Researcher: The target is prefoldin subunit 1 from Galdieria, and the site is a helical surface mixing charged, polar and hydrophobic side chains. The binder is an antibody Fv.

Target: MEETVGQLRKEDLQRLYELQRHIYTLASQIESLEREKRIKEITLQQLQASTHHKPTVYQSVGRLFVLEDYDTLISSLNKEMEILGEQIRTKQKLKSQFEAKWESSRLTSVPKT

Starting design: VH: EVQLVESGGGLVKPGGSLKLSCTASGFTFSDYDMSWVRQTPEKRLEWVAFISAGGALTYYPDTVKGRFTISRDNAENTLYLQMSSLKSEDTAIYYCAREEASAFDYWGLGTTLTVSS VL: DIQMTQSPSSLSASLGGRVTITCKASQDILDILAWYQHKPGKGPRLLIHYDFTLHPGIPSRFSGSGSGRDYSFSISNLEPEDVATYYCLQNYYGPSFGAGTKLELK

Predicted starting complex, target first:
Amino acid sequence: MEETVGQLRKEDLQRLYELQRHIYTLASQIESLEREKRIKEITLQQLQASTHHKPTVYQSVGRLFVLEDYDTLISSLNKEMEILGEQIRTKQKLKSQFEAKWESSRLTSVPKT
Amino acid sequence: EVQLVESGGGLVKPGGSLKLSCTASGFTFSDYDMSWVRQTPEKRLEWVAFISAGGALTYYPDTVKGRFTISRDNAENTLYLQMSSLKSEDTAIYYCAREEASAFDYWGLGTTLTVSS
Amino acid sequence: DIQMTQSPSSLSASLGGRVTITCKASQDILDILAWYQHKPGKGPRLLIHYDFTLHPGIPSRFSGSGSGRDYSFSISNLEPEDVATYYCLQNYYGPSFGAGTKLELK
């Protein structure tokens, strides 16, 4: 009887530790993705502040090499930031689910009386 | 009221192509991840495609990877599934499903694809 | 891929009775598992979210439990409206469904 109760509490604590580990791993991954996204945001701001986005930019038949590289770079940065933003949001949703499960498991594993 | 309405199903020969549509209403479509899920004639449910709310992430099971393309138009509140190289085992009822809290909380009524010679 | 083994494949039970359906995952899914009811001509209906929370509007006679790899779903006080096929869904590592359980009334 006492062994059964102690073993059930041990299993509950193990589950809480596993949930915490997942929460920590996701938090670390989110932080890393957020830093990468901030670096790309800063890079984009610096490129857009450049006086090289000339007036204008349009060539009669084609684009200048510099302008095409600039446009390509801007487009690539925006796409990469969209991907990072979606990855962050997806991981945040999963982390929130683990946090809710952890809170529920904590309340059922710890006597309130 | 959340509504999802699938359309575009039909009869297609093996190797053919078909594009499904799903029109969403009653919620902010661009805030939600979306999936296509199909029910086979054997009554099994199979997930076939996922797209993130912004459209930047897509995932597929190996059974359809390379043949199916999920896309969305957030301005038109519409989800799409472009299917190509269709096989008889793709015969199913295809459901548009909204994801919330790692579950599909709202589904359409489905649209039927039949792949037959 | 996570395989969900759902049993039994079919059930027959009396009005007012109780039934239990099980799903076993091929690995730990940390309770990220949902239960669905599906009737012909309609889309599947979410009954139970992860953490065994009832979806809004679902009666309390539906319940879920389990942990790790082993999960159960029960319906008490069976009503005629409960005739349907029931599915579990894990969505911890990409969604996969159990094979379904067809419930009939005697």

How do they meet?

Modeller: The structures and binding outcomes here are all computer predictions, not measurements. The heavy chain faces the target from E82 to Q97, while the light chain reaches target H22, Q97, F98 and K101. Numbering is sequential along each chain.

Researcher: The first step is heavy D33P, in CDR-H1. The aspartate forms salt bridges with target R89 and K93. What happens?

Modeller: It scores below the start, which remains the running best. The variant cannot be placed reliably, but proline has no charge to pair with those basic residues, a likely cost.

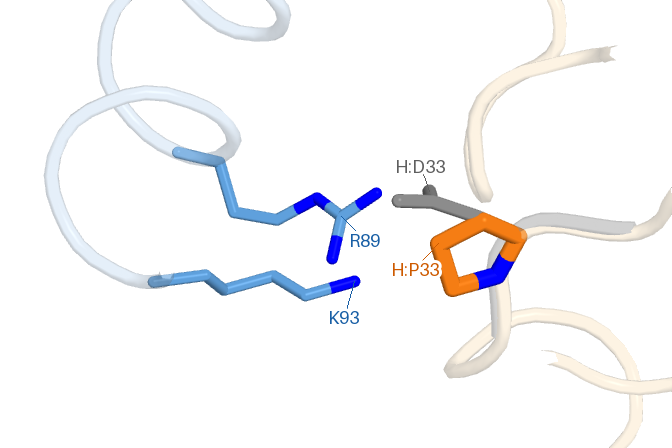
Heavy D33P overlaid on the earlier pose near target R89 and K93, with the old side chain gray, the new one orange and target residues blue. Here and below, any dashes link polar atoms that lie close in one sampled model; some don't hold up in repeat predictions, and the text doesn't count them.

Researcher: What about light Y50V, in CDR-L2, where the tyrosine rests against target Q97?

Modeller: Predicted affinity is about level, so tyrosine stays. Valine only grazes Q97, suggesting that the ring's contact contributes little in this design.

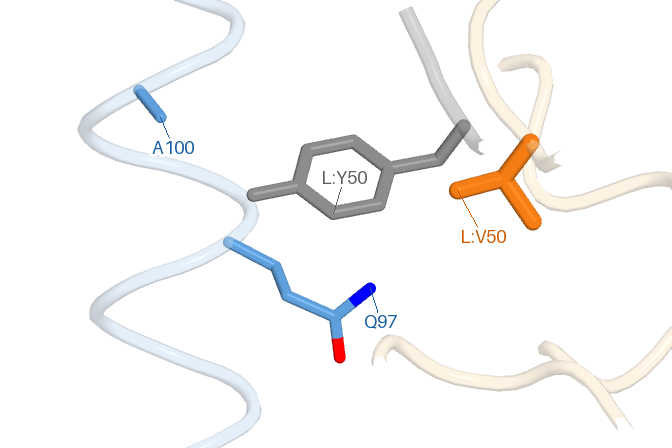
Light Y50V beside target Q97 and A100.

Researcher: Heavy L57E/light D31N changes a CDR-H2 leucine lying against target E86 and Q87, and a CDR-L1 aspartate salt-bridged to target K101.

Modeller: The pair scores far below the running best and yields no dependable pose. Glutamate may repel E86, and asparagine gives up a charge pair; either could be responsible.

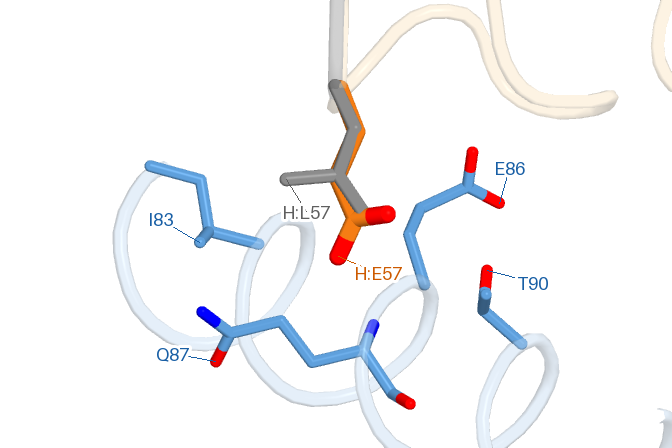
Heavy L57E overlaid on the earlier pose, with target I83, E86, Q87 and T90.

Researcher: And heavy G54P? This CDR-H2 glycine hydrogen-bonds to target E86 through its backbone.

Modeller: Predicted affinity decreases, and the placement is uncertain. Proline lacks a backbone amide hydrogen and restricts loop shape, so it probably cannot preserve that bond.

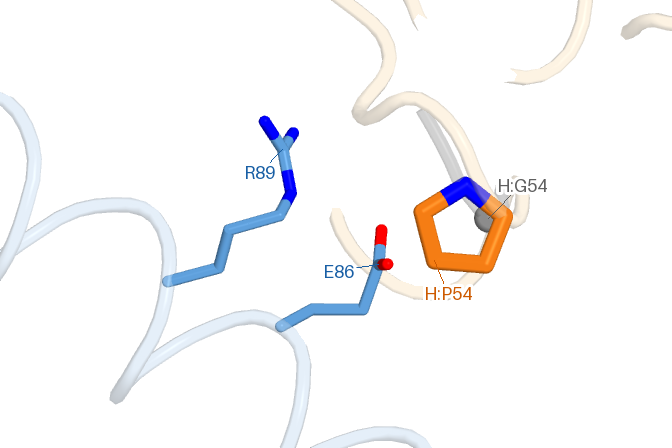
Heavy G54P superimposed on the earlier pose, near target E86 and R89.

Researcher: Heavy A101D alters CDR-H3, where the alanine's backbone hydrogen-bonds to target Q97.

Modeller: This scores above the start and becomes the running best. Aspartate makes the same backbone bond, so the contacts do not explain the gain.

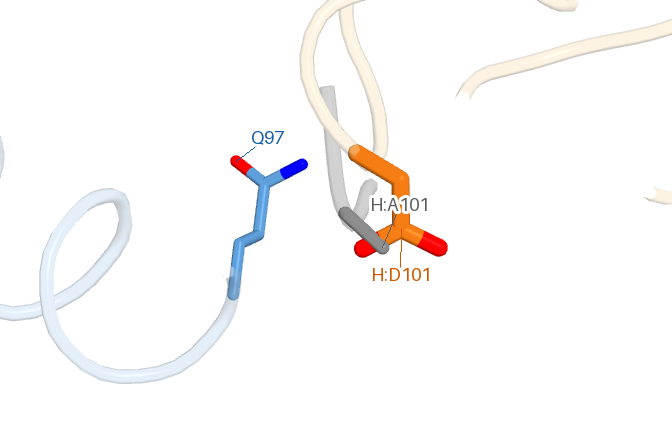
Heavy A101D beside target Q97.

Researcher: In heavy T58Q/light L30M, the threonine has no lasting target contact, while the CDR-L1 leucine touches target H22 and F98. How does it fare?

Modeller: Predicted affinity increases, and both mutations carry forward. Heavy Q58 also makes no stable contact. Light M30 keeps the leucine's partners and adds target L19, while light D51 settles against target K101. Flexible methionine may fill this largely hydrophobic patch better, though its effect is not isolated.

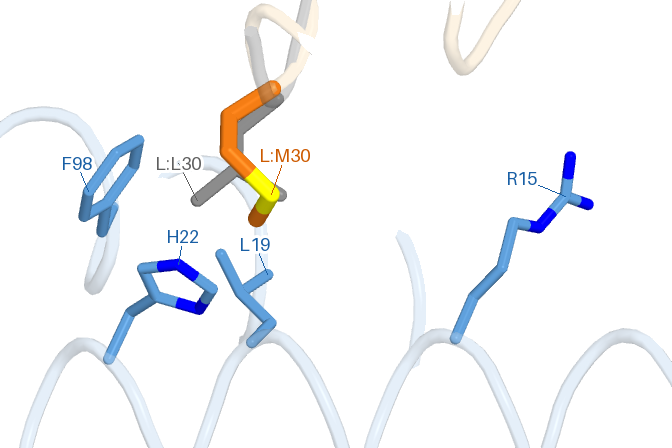
Light L30M among target R15, L19, H22 and F98.

Researcher: Next is heavy G55M/D101Y. The old residues make backbone hydrogen bonds to target E86 and Q97, respectively.

Modeller: It scores far below the running best. Both replacements merely brush those partners, heavy D33 loses its salt bridge to target K93, and heavy S52 stops nestling against E86. Added bulk in either loop may unseat the heavy chain.

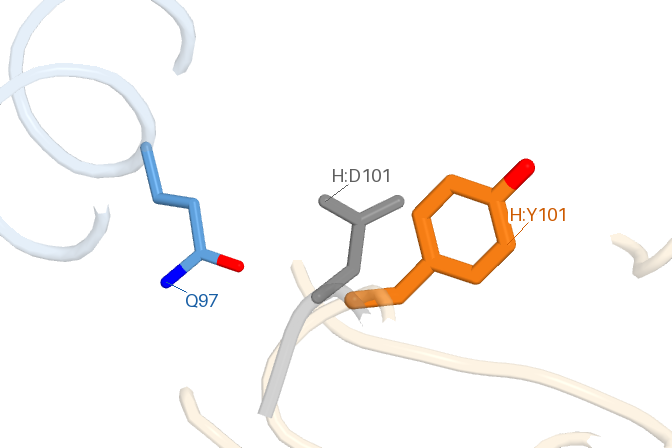
Heavy D101Y next to target Q97.

Researcher: What of heavy D33S/light I32Y? The aspartate pairs with target R89 and K93, and the isoleucine sits against target F98.

Modeller: It scores about even with the running best and is not adopted. The pose is different: heavy S33 touches and hydrogen-bonds to target T25, while light Y32 meets F98. The tie therefore does not show that the salt bridges are dispensable in the original arrangement.

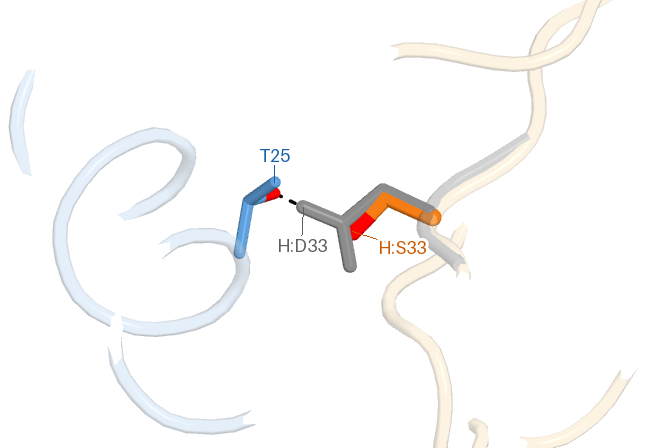
Heavy D33S near target T25, with the old binder overlaid on the new pose.

Researcher: Heavy D101Q/light Y93N changes the aspartate whose backbone bonds to target Q97, and a CDR-L3 tyrosine without a consistent target contact.

Modeller: Predicted affinity increases, making this the running best. Heavy Q101 retains the backbone bond, light N93 finds no regular partner, and light Y92 loses contact with target F98. These contacts offer no clear explanation, and neither mutation can take sole credit.

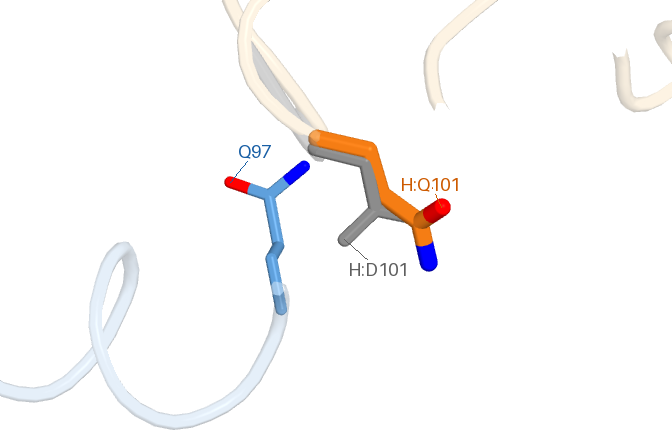
Heavy D101Q with target Q97.

Researcher: How about heavy S102T/light M30L? The serine hydrogen-bonds to target Q97, and the methionine now spans target E18, L19, H22 and F98.

Modeller: There is a large decrease in predicted affinity. Heavy T102 just skims target L94 and Q97, and light L30 keeps only H22 and F98. Light D31 gains a salt bridge to target R15, but heavy D31 loses its backbone bond to target R89, and light Y50 leaves target K101. The missing serine bond and leucine's shorter reach are both plausible causes.

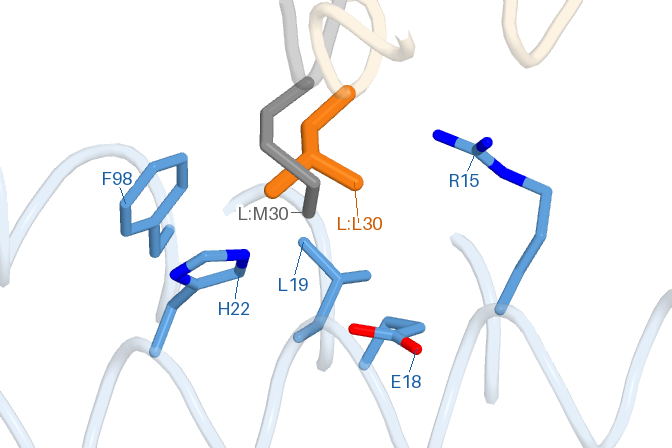
Light M30L among target R15, E18, L19, H22 and F98.

Researcher: Heavy L57G comes alone, at the leucine lying against target E86 and Q87.

Modeller: The variant scores far below the running best. Glycine holds no contact, and the pose shifts. Heavy S52 loses E86 and heavy D31 loses its bond to target R89, although heavy Y59 reaches E86 and light M30 reaches target T25 and L26. The leucine side chain probably braces CDR-H2 in position.

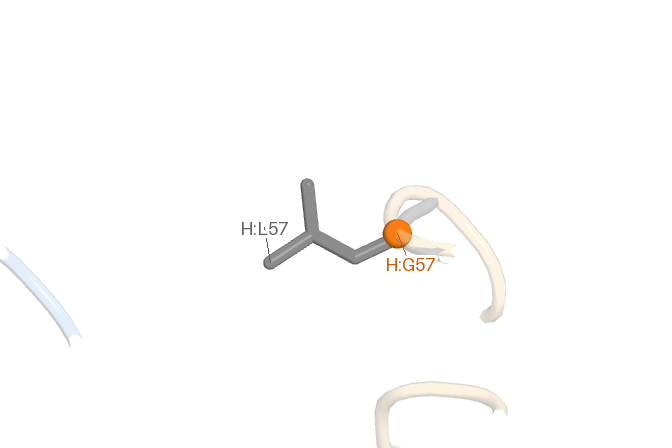
Heavy L57G with the old binder overlaid on the new pose and no target residue near enough to draw.

Researcher: Then heavy A56I/S102D. The alanine fits against target E82, I83 and E86, with a backbone bond to E86, and the serine bonds to target Q97.

Modeller: Predicted affinity decreases sharply, and no trustworthy arrangement emerges. Isoleucine might crowd a tight space, or aspartate might disrupt the Q97 bond.

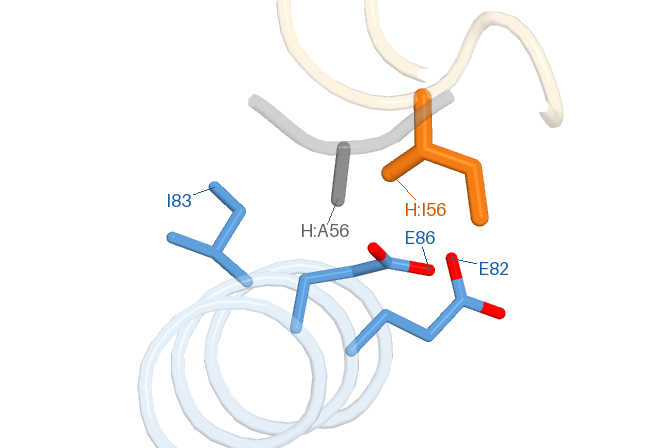
Heavy A56I beside target E82, I83 and E86.

Researcher: And heavy G55Q/L57V? The glycine's backbone bonds to target E86, and the leucine touches both E86 and Q87.

Modeller: That lands far below the running best. Heavy Q55 hardly reaches E86, and heavy V57 meets target I83 instead. Heavy S52 loses its packing, and the backbone bonds of heavy D31 and Q101 disappear. The turn may need glycine's flexibility, or valine may be too short a brace.

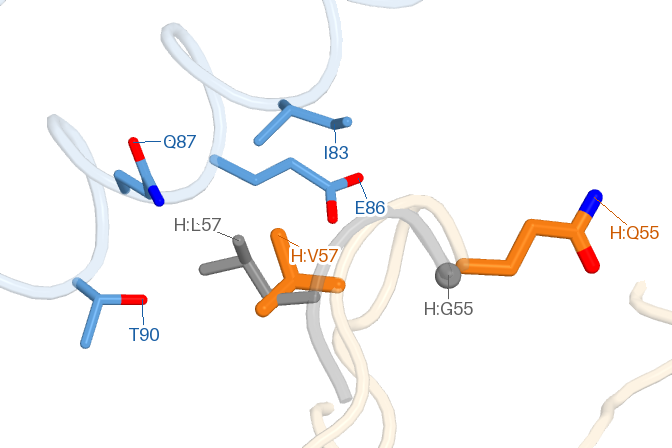
Heavy G55Q/L57V with target I83, E86, Q87 and T90.

Researcher: Heavy Q101S/light M30I replaces the glutamine backbone-bonded to target Q97 and the methionine covering target E18, L19, H22 and F98.

Modeller: A steep decrease in predicted affinity follows. Heavy S101 scarcely meets Q97, and light I30 keeps every partner except E18, which now lies near the similarly charged light D28. Light Y50 and D51 lose packing against target K101, though light D31 gains it and light Y92 returns to F98. The lost bond, reduced reach or repulsion could each contribute.

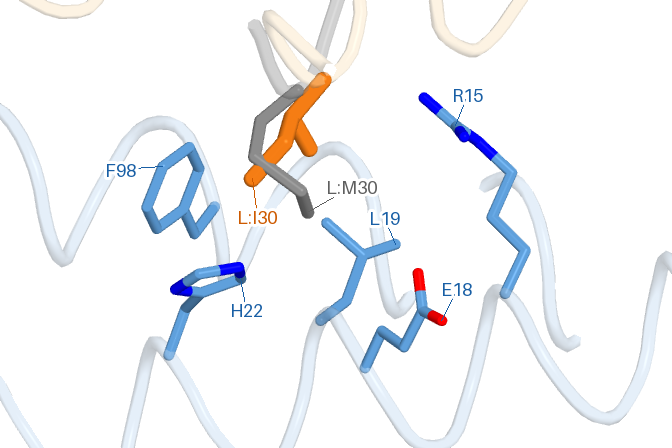
Light M30I among target R15, E18, L19, H22 and F98.

Researcher: What does heavy S52E do? The serine sits against target E86 and hydrogen-bonds to it.

Modeller: It scores far below the running best, with no reliable placement. Glutamate likely brings both crowding and repulsion where a small hydroxyl suits E86.

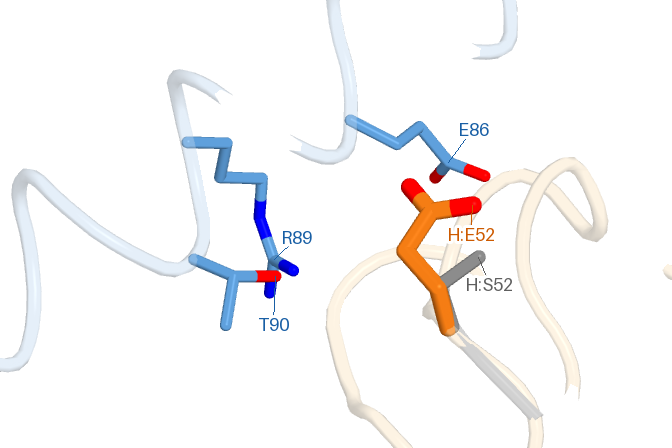
Heavy S52E overlaid on the earlier pose, near target E86, R89 and T90.

Researcher: Which design is best overall?

Modeller: The one carrying heavy T58Q/A101Q and light L30M/Y93N. It scores far above the start, and its interface is predicted with confidence.

Final design: VH: EVQLVESGGGLVKPGGSLKLSCTASGFTFSDYDMSWVRQTPEKRLEWVAFISAGGALQYYPDTVKGRFTISRDNAENTLYLQMSSLKSEDTAIYYCAREEQSAFDYWGLGTTLTVSS VL: DIQMTQSPSSLSASLGGRVTITCKASQDIMDILAWYQHKPGKGPRLLIHYDFTLHPGIPSRFSGSGSGRDYSFSISNLEPEDVATYYCLQNYNGPSFGAGTKLELK

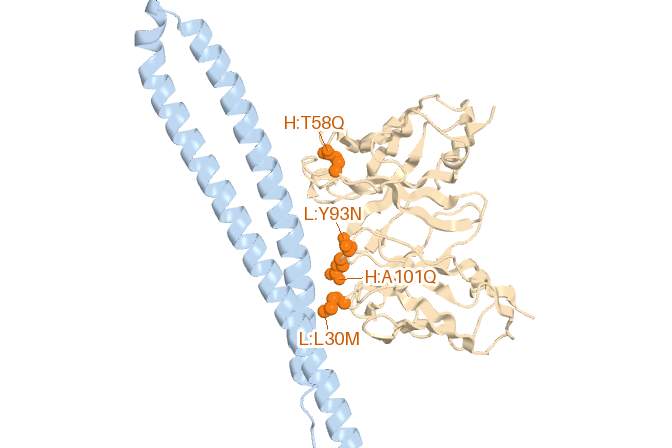
The whole final complex, with the target pale blue, the binder pale orange and side chains that differ from the start as orange spheres.

Researcher: So what does this target want from a binder?

Modeller: The predictions favor a compact CDR-H2 around target E86, with a small hydroxyl at heavy S52, backbone bonds from heavy G54, G55 and A56, and a hydrophobic brace at heavy L57. In this pose, acidic heavy D33 complements target R89 and K93. Target Q97 takes hydrogen bonds from heavy S102 and the backbone of heavy Q101.

On the light chain, they favor long, flexible M30 across target L19, H22 and F98. Light I32 adds hydrophobic contact with F98, light Y92 bonds to H22, and acidic light D51 pairs with target K101. Light position 50 tolerates valine, at least in the starting design.

They disfavor proline at heavy 33 or 54, glutamate at heavy 52, and glycine at heavy 57. Larger residues at heavy 55 or 56, glutamate or valine at heavy 57, tyrosine or serine at heavy 101, and replacements for heavy S102 or light M30 also look risky, though that evidence comes only from paired mutations.